# Nanobody substitutions against a putative pre-16S rRNA nuclease

The target is a putative pre-16S rRNA nuclease from the unclassified Microgenomates group.

Target sequence: MRVLLGVDFGLKRVGLALARGELAEPWKVVELKKAVGEIARGADREGIEAIVVGLSEGAMARATREFARDINKKVGLPVFFQDETLSSQEMKEKLRQLPLKKRRGAIDHYVAAAVLQDFIDSRSSSRPTGVSHSTLDE

Starting nanobody, numbered sequentially: QVQLVESGGGLVQPGGSLRLSCVASGFTSSDYIDNWFRQAPGKEREFVAGVFVKTDRTYYADSVKGRFTVSRDDAKNTVYLQMNSLKPEDTGVYYCKRYDFDDGESLWGQGTQVTVSS

Modelled complex:
Amino acid sequence: MRVLLGVDFGLKRVGLALARGELAEPWKVVELKKAVGEIARGADREGIEAIVVGLSEGAMARATREFARDINKKVGLPVFFQDETLSSQEMKEKLRQLPLKKRRGAIDHYVAAAVLQDFIDSRSSSRPTGVSHSTLDE
Amino acid sequence: QVQLVESGGGLVQPGGSLRLSCVASGFTSSDYIDNWFRQAPGKEREFVAGVFVKTDRTYYADSVKGRFTVSRDDAKNTVYLQMNSLKPEDTGVYYCKRYDFDDGESLWGQGTQVTVSS
Repeated sequence: MRVLLGVDFGLKRVGLALARGELAEPWKVVELKKAVGEIARGADREGIEAIVVGLSEGAMARATREFARDINKKVGLPVFFQDETLSSQEMKEKLRQLPLKKRRGAIDHYVAAAVLQDFIDSRSSSRPTGVSHSTLDE
Repeated sequence: QVQLVESGGGLVQPGGSLRLSCVASGFTSSDYIDNWFRQAPGKEREFVAGVFVKTDRTYYADSVKGRFTVSRDDAKNTVYLQMNSLKPEDTGVYYCKRYDFDDGESLWGQGTQVTVSS
């Protein structure tokens, strides 16, 4: 089973999640300026083979795509985008209702886990239908 | 001064082999990844293979898995790319790149040409 990293990009902090099987788990939150190095260090130590970055259209989309390109150019790992679903957006909204202290420090890696879980679930659902396909790309 | 120098490129027939070398000098970092990238004319550089310094864990682009092997020799501060079963689509300039996890900097070599043609 491939080891996957989930990423919730933000302008100040980046949330990280890991999946070693079919369950994504929150991992840690890092400062943006250190994020690519910490992702690279995690790829080394945790055996990460692919990176899933949450993407929603809007104000953050360009910066998110630039961050993903930077990861790929520096580390060389494949990067996939996961379009944020209503369930992922509902998770973000629930977490944003927590006290501000919890929101700023505690939620980014849970959001990353939700994004990664959606990616995992969508790949499992679409692959068994008997449709000819590429591996993890759509 | 800090530099990466590639060598070992050349002209080879399909099915042939080449071994590229990348010698690193002037580095003081202990936490990095060494990568090989390639660039065909008119295309963007693409990842080929990489090796992490701490664990020697290796990663490969799908297009080269099973044919290429990346390795390191710490005593010589050298990264190798063994390329077997070469195909015309492997043609391009091959670059060595080191990304330092602590300072966030990347350094590229100047590249070595690999041409696979009958």

All structures and binding outcomes here are predictions, with no measurements behind them.

## Y to D at position 59

Is this CDR2 variant a predicted improvement or a regression over the starting design?

Result: A large regression. The tyrosine hydrogen-bonds to the backbone of target I48 and rests against L77. Aspartate is probably too short and polar to do both, and the variant cannot be placed reliably.

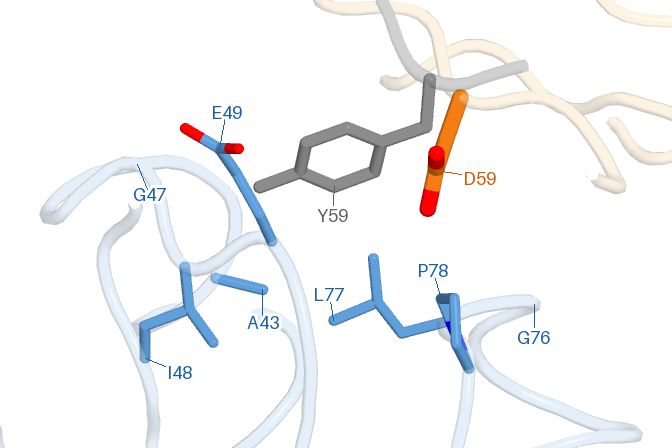
Y to D at position 59 near target I48 and L77, with the old side chain gray, the new one orange and the target blue. Dashes in these pictures mark polar contacts in a single prediction; some don't hold up in repeat predictions, and the text doesn't count them.

## K to D at position 54

Up, down or flat: predicted binding after this CDR2 charge reversal?

Result: Sharply down. The lysine only grazes target D44 and R45, yet with aspartate no dependable complex emerges. Repulsion from target D44 is a plausible cause.

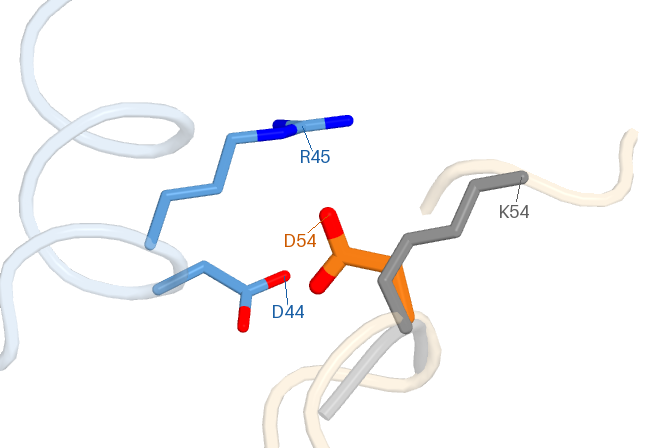
K to D at position 54, overlaid on the earlier pose beside target D44 and R45.

## F to Y at position 101

Does adding a hydroxyl to this CDR3 ring do anything to predicted binding?

Result: Yes, it strengthens it. The ring still lies against target A40 and R41, and now also touches G37 and hydrogen-bonds to D44. That bond probably helps, though contacts shift elsewhere too: binder I33 meets target A40, while binder N35 loses its bond to target K74. Y101 is carried forward.

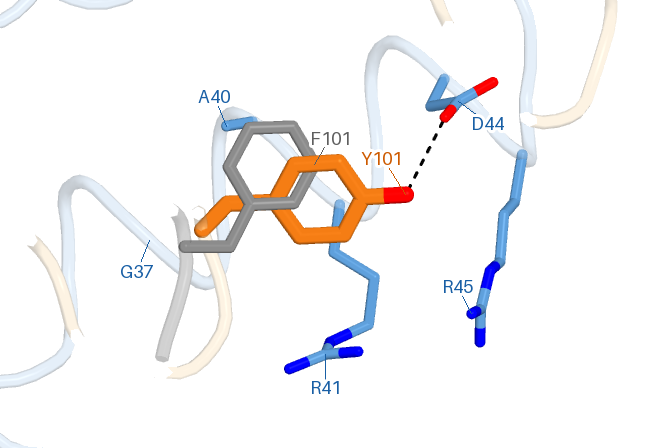
F to Y at position 101, with target A40, R41 and D44.

## T to S at position 55

Is serine at this CDR2 position expected to improve, impair or maintain binding?

Result: It likely improves it. Both residues hydrogen-bond to target D44 through backbone and side chain, so the contacts do not explain the gain. S55 is kept.

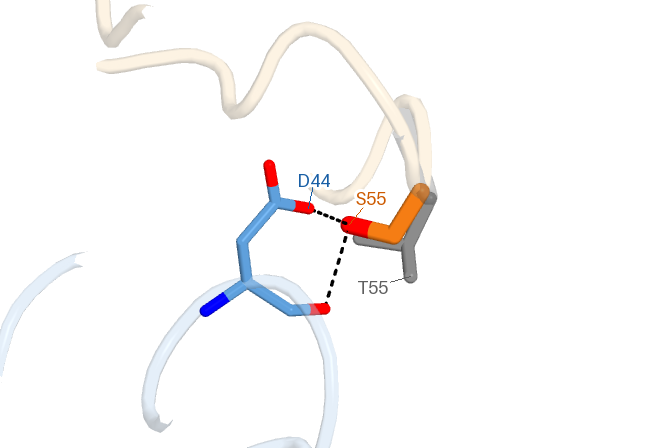
T to S at position 55, with target D44.

## G to Q at position 104

What happens to affinity when glutamine replaces this CDR3 glycine?

Result: Predicted affinity rises. Glycine hardly reaches target K74, whereas glutamine hydrogen-bonds to the backbone of target K33 and G37 and leans on K34. Its long, neutral side chain appears to give the loop another hold on this helix. Q104 is kept.

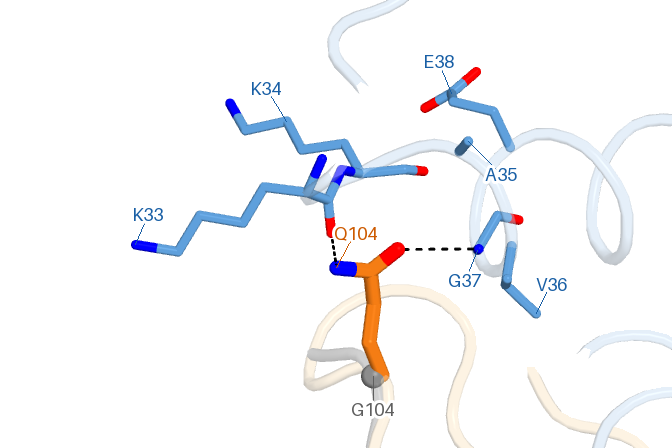
G to Q at position 104, with target K33, K34 and G37.

## Y to L at position 101

Is leucine here in CDR3 an improvement or a regression over the best design so far?

Result: A large predicted regression. Leucine still touches target A40 and R41, and its backbone bonds to R41, but the hydrogen bond to D44 disappears. Binder Q104 also loses its hydrogen bonds, suggesting that tyrosine helps position the loop.

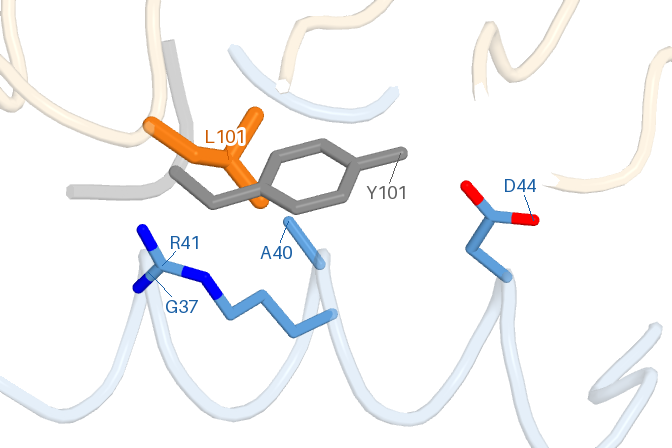
Y to L at position 101, with target A40, R41 and D44.

## K to H at position 54

Does predicted binding go up, go down or stay flat with histidine at this CDR2 site?

Result: It stays about flat. Histidine keeps the same packing and hydrogen bond with target D44. That bond uses the binder's backbone, which may explain the tolerance. K54 stays.

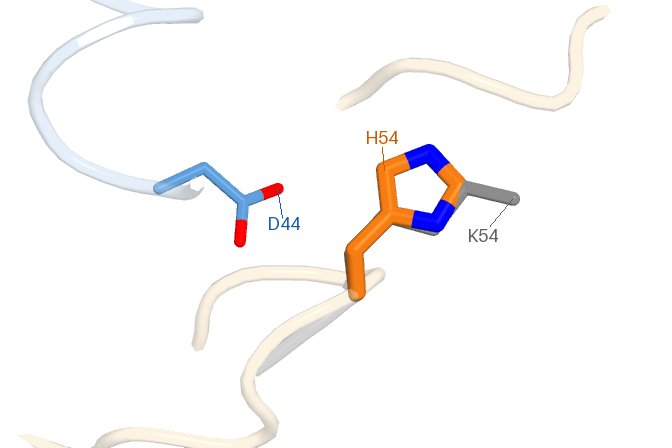
K to H at position 54, with target D44.

## Y to I at position 99

Does isoleucine at this CDR3 position affect modelled binding at all?

Result: Yes, it weakens it greatly. Tyrosine nestles among target V36, G37, A40 and K74 and hydrogen-bonds to the G37 backbone. The shorter, branched isoleucine presumably cannot span these two helices, and the variant finds no convincing fit.

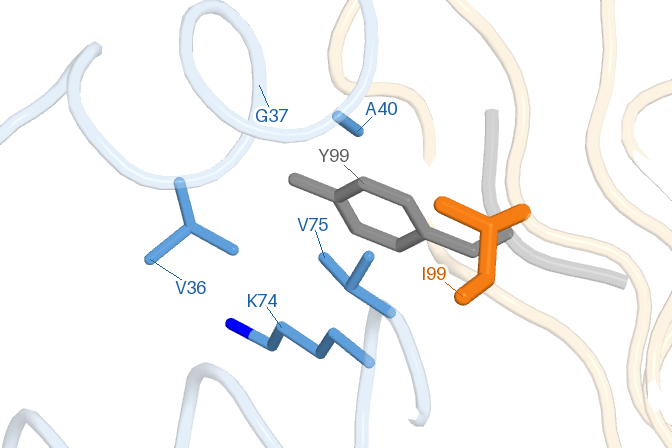
Y to I at position 99, overlaid on the earlier pose near target V36, G37, A40 and K74.

## Y to E at position 59

Should glutamate here in CDR2 improve, impair or maintain binding?

Result: It is predicted to impair it severely. Tyrosine now bonds to the backbone of target V75 and covers G76 and L77. Glutamate, like aspartate, leaves the placement uncertain, suggesting that this uncharged patch suits a ring better than a carboxylate.

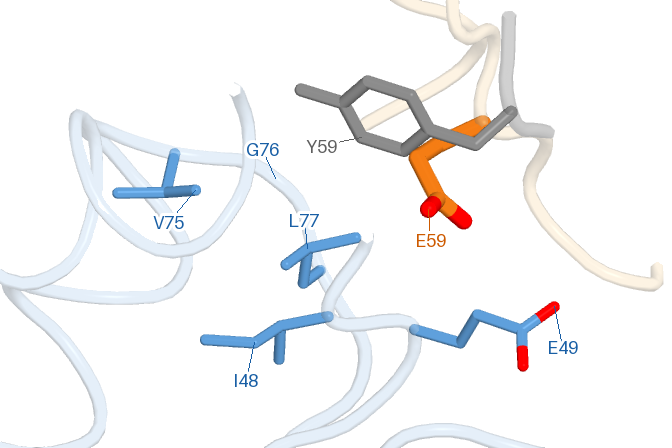
Y to E at position 59, overlaid on the earlier pose near target V75, G76 and L77.

## R to Y at position 57, Y to F at 99, Y to F at 101, D to S at 102

What happens to affinity when these CDR2 and CDR3 substitutions come together?

Result: Predicted affinity falls steeply, and no trustworthy complex forms. The replaced side chains hydrogen-bond to target A43 and I48 (from R57), G37 (from Y99) and D44 (from Y101), while D102 forms a salt bridge with target R41. No single substitution can be blamed.

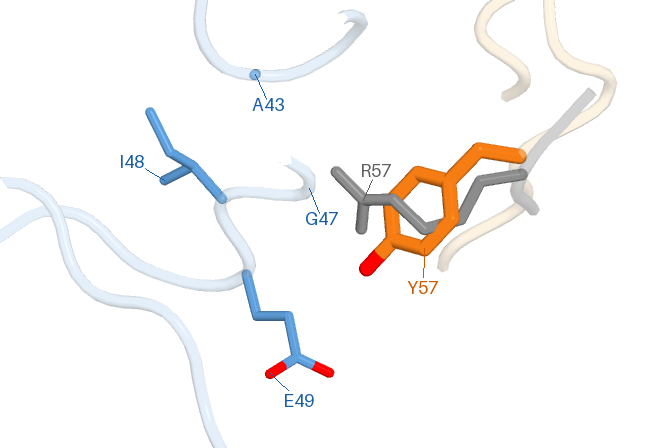
R to Y at position 57, overlaid on the earlier pose near target A43, G47 and I48.

## R to F at position 57

In predicted binding, is this CDR2 variant an improvement or a regression?

Result: A large regression. Arginine hydrogen-bonds to the backbone of target A43 and I48 and lies against G47. A phenyl ring cannot make those bonds, which may be why the binder settles differently, with F57 against target P78.

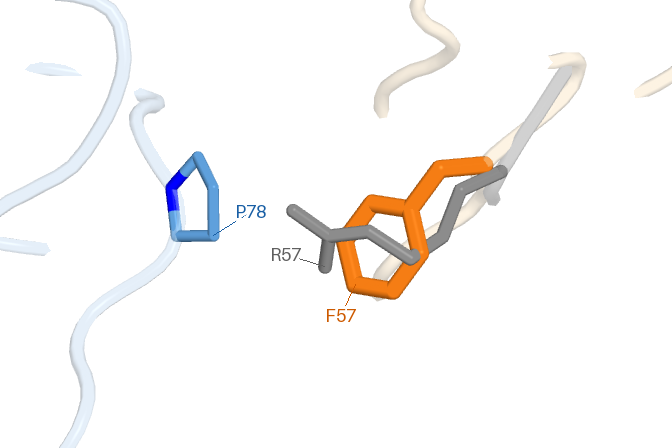
R to F at position 57 near target P78, with the old binder overlaid on the new pose.

## Y to L at position 99

Up, down or flat: computed binding with leucine at this CDR3 site?

Result: Far down. Leucine only skims target V36, A40 and K74, and the bond to G37 is gone. Binder Q104 also loses its bond to target K33, so the smaller residue seems to loosen its neighbours in this setting.

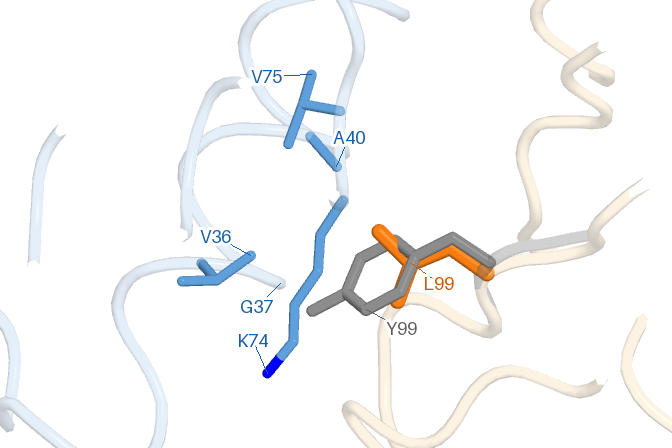
Y to L at position 99, with target V36, G37, A40 and K74.

## S to T at position 55

Does restoring this CDR2 threonine change predicted binding?

Result: Yes, it weakens it greatly. Serine hydrogen-bonds to target D44, while the threonine variant has no reliable placement. Threonine made the same bonds before Q104 arrived, so the contacts leave the size of this loss unexplained.

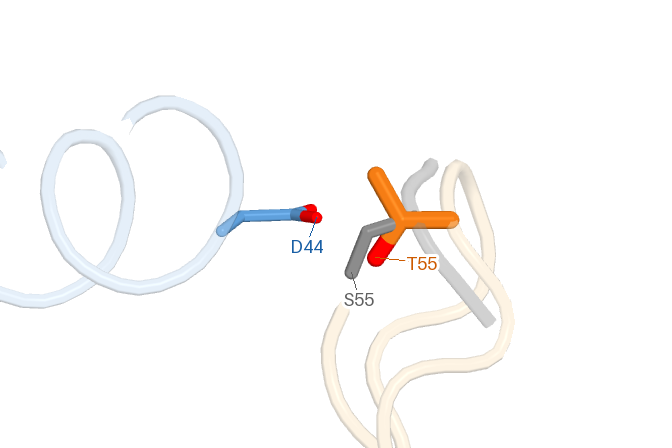
S to T at position 55, overlaid on the earlier pose beside target D44.

## V to S at position 53, K to R at 54, Y to L at 99, S to E at 106

Is this combination expected to improve, impair or maintain binding?

Result: It likely improves it. In CDR2, S53 and R54 meet target D44 much as their predecessors do. In CDR3, L99 retains only tyrosine's contact with target K74, but E106 now presses against that lysine, where its negative charge may help. Binder Q104 adds packing and a hydrogen bond to target V36.

Since L99 alone fares badly, its companions apparently compensate, though none can be singled out. All four are carried forward.

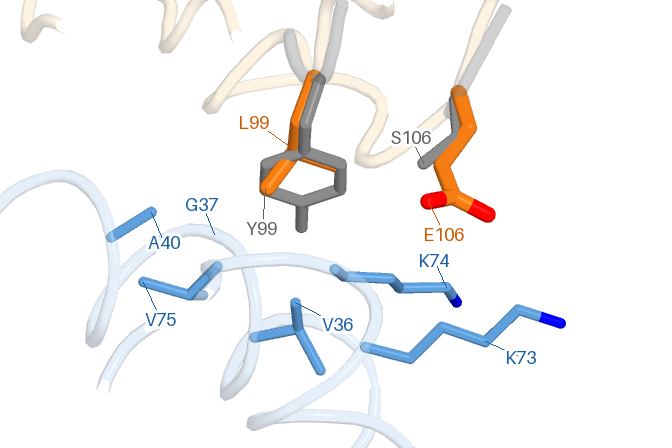
Y to L at position 99 and S to E at 106, with target V36, G37 and K74.

## S to G at position 55

What happens to affinity when this CDR2 side chain is removed?

Result: Predicted affinity falls sharply. Glycine loses serine's packing and hydrogen bonds with target D44, and binder R54 loses its bond there too. Binder S53 gains one, apparently too little to steady the loop.

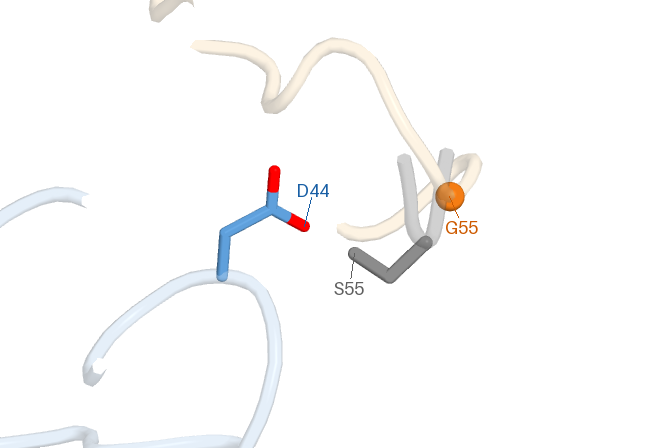
S to G at position 55, with target D44.

## I to L at position 33, F to L at 52, Y to F at 101, Q to Y at 104

Is this variant, spanning all three CDRs, an improvement or a regression?

Result: A large predicted regression, with no dependable structure. In the best design so far, I33 touches target A40 and V75, and F52 touches target A43 and D44. The variant reshapes both and removes the hydrogen-bonding hydroxyl of Y101 and amide of Q104, so the causes cannot be separated.

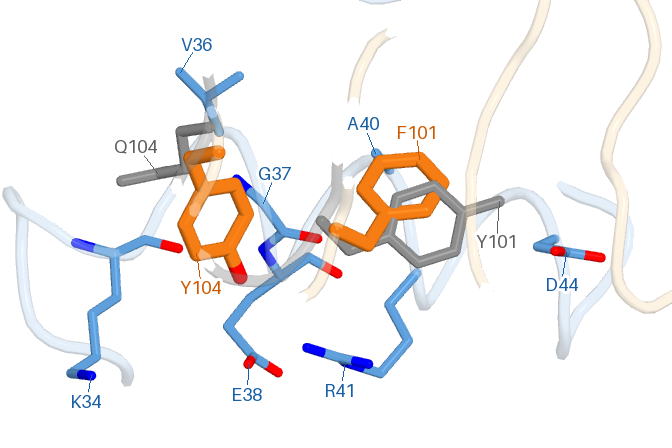
Q to Y at position 104 and Y to F at 101, overlaid on the earlier pose near target G37, R41 and D44.

## I to L at position 33, N to E at 35, R to Y at 54, D to F at 102

Up, down or flat: predicted binding after these substitutions?

Result: Far down, with the binder's position unresolved. Losing D102's salt bridge to target R41 may contribute. So may altering I33 against target A40 and V75, N35 near target K74, or R54 against target D44.

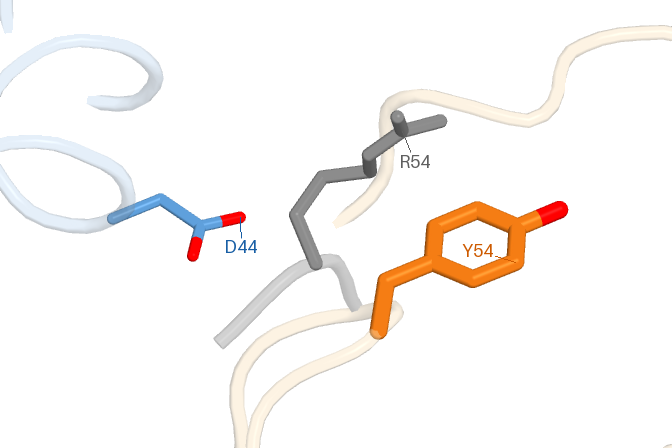
R to Y at position 54, overlaid on the earlier pose beside target D44.

## Q to D at position 104

Does aspartate at this CDR3 position do anything to predicted binding?

Result: Yes, it weakens it. Aspartate gains a salt bridge with target K74 but gives up glutamine's bonds to the backbone of K33, V36 and G37. Binder D31 also loses its salt bridge with target R41. The new charge pair seems not to repay these losses.

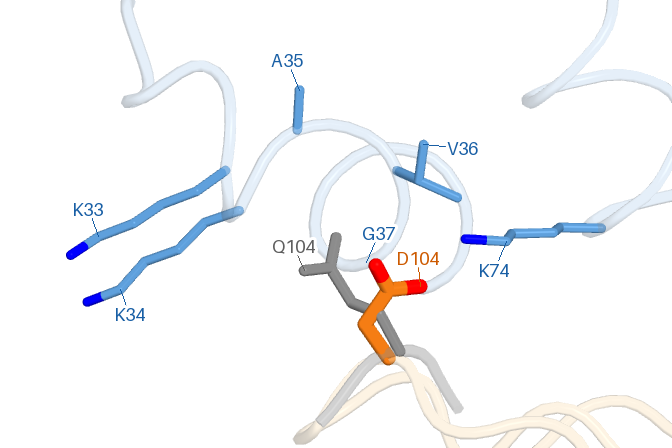
Q to D at position 104, with target K33, V36, G37 and K74.

## What does this target want from a binder?

The best design overall carries S53, R54, S55, L99, Y101, Q104 and E106. It has a confidently modelled interface and is predicted to bind far better than the start.

Final sequence: QVQLVESGGGLVQPGGSLRLSCVASGFTSSDYIDNWFRQAPGKEREFVAGVFSRSDRTYYADSVKGRFTVSRDDAKNTVYLQMNSLKPEDTGVYYCKRLDYDDQEELWGQGTQVTVSS

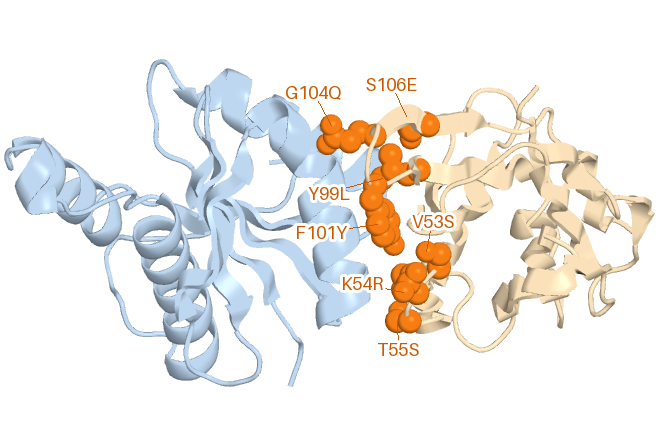
The final complex, with the target pale blue, the binder pale orange and side chains that differ from the start as orange spheres.

The predictions favor hydroxyls at binder positions 55 and 101, serine and tyrosine respectively, both bonding to target D44. They also favor side chains that reach the target's backbone: arginine at 57, tyrosine at 59 and glutamine at 104. Binder I33, F47 and F52 supply packing, and D31 and D102 pair with target R41, though none of these is tested alone.

Position 99 depends on its surroundings: tyrosine beats leucine and isoleucine in single substitutions, yet leucine works alongside S53, R54 and E106. The predictions argue against acidic residues at 59, aspartate at 54 or 104, phenylalanine at 57, leucine at 101, and glycine or threonine at 55.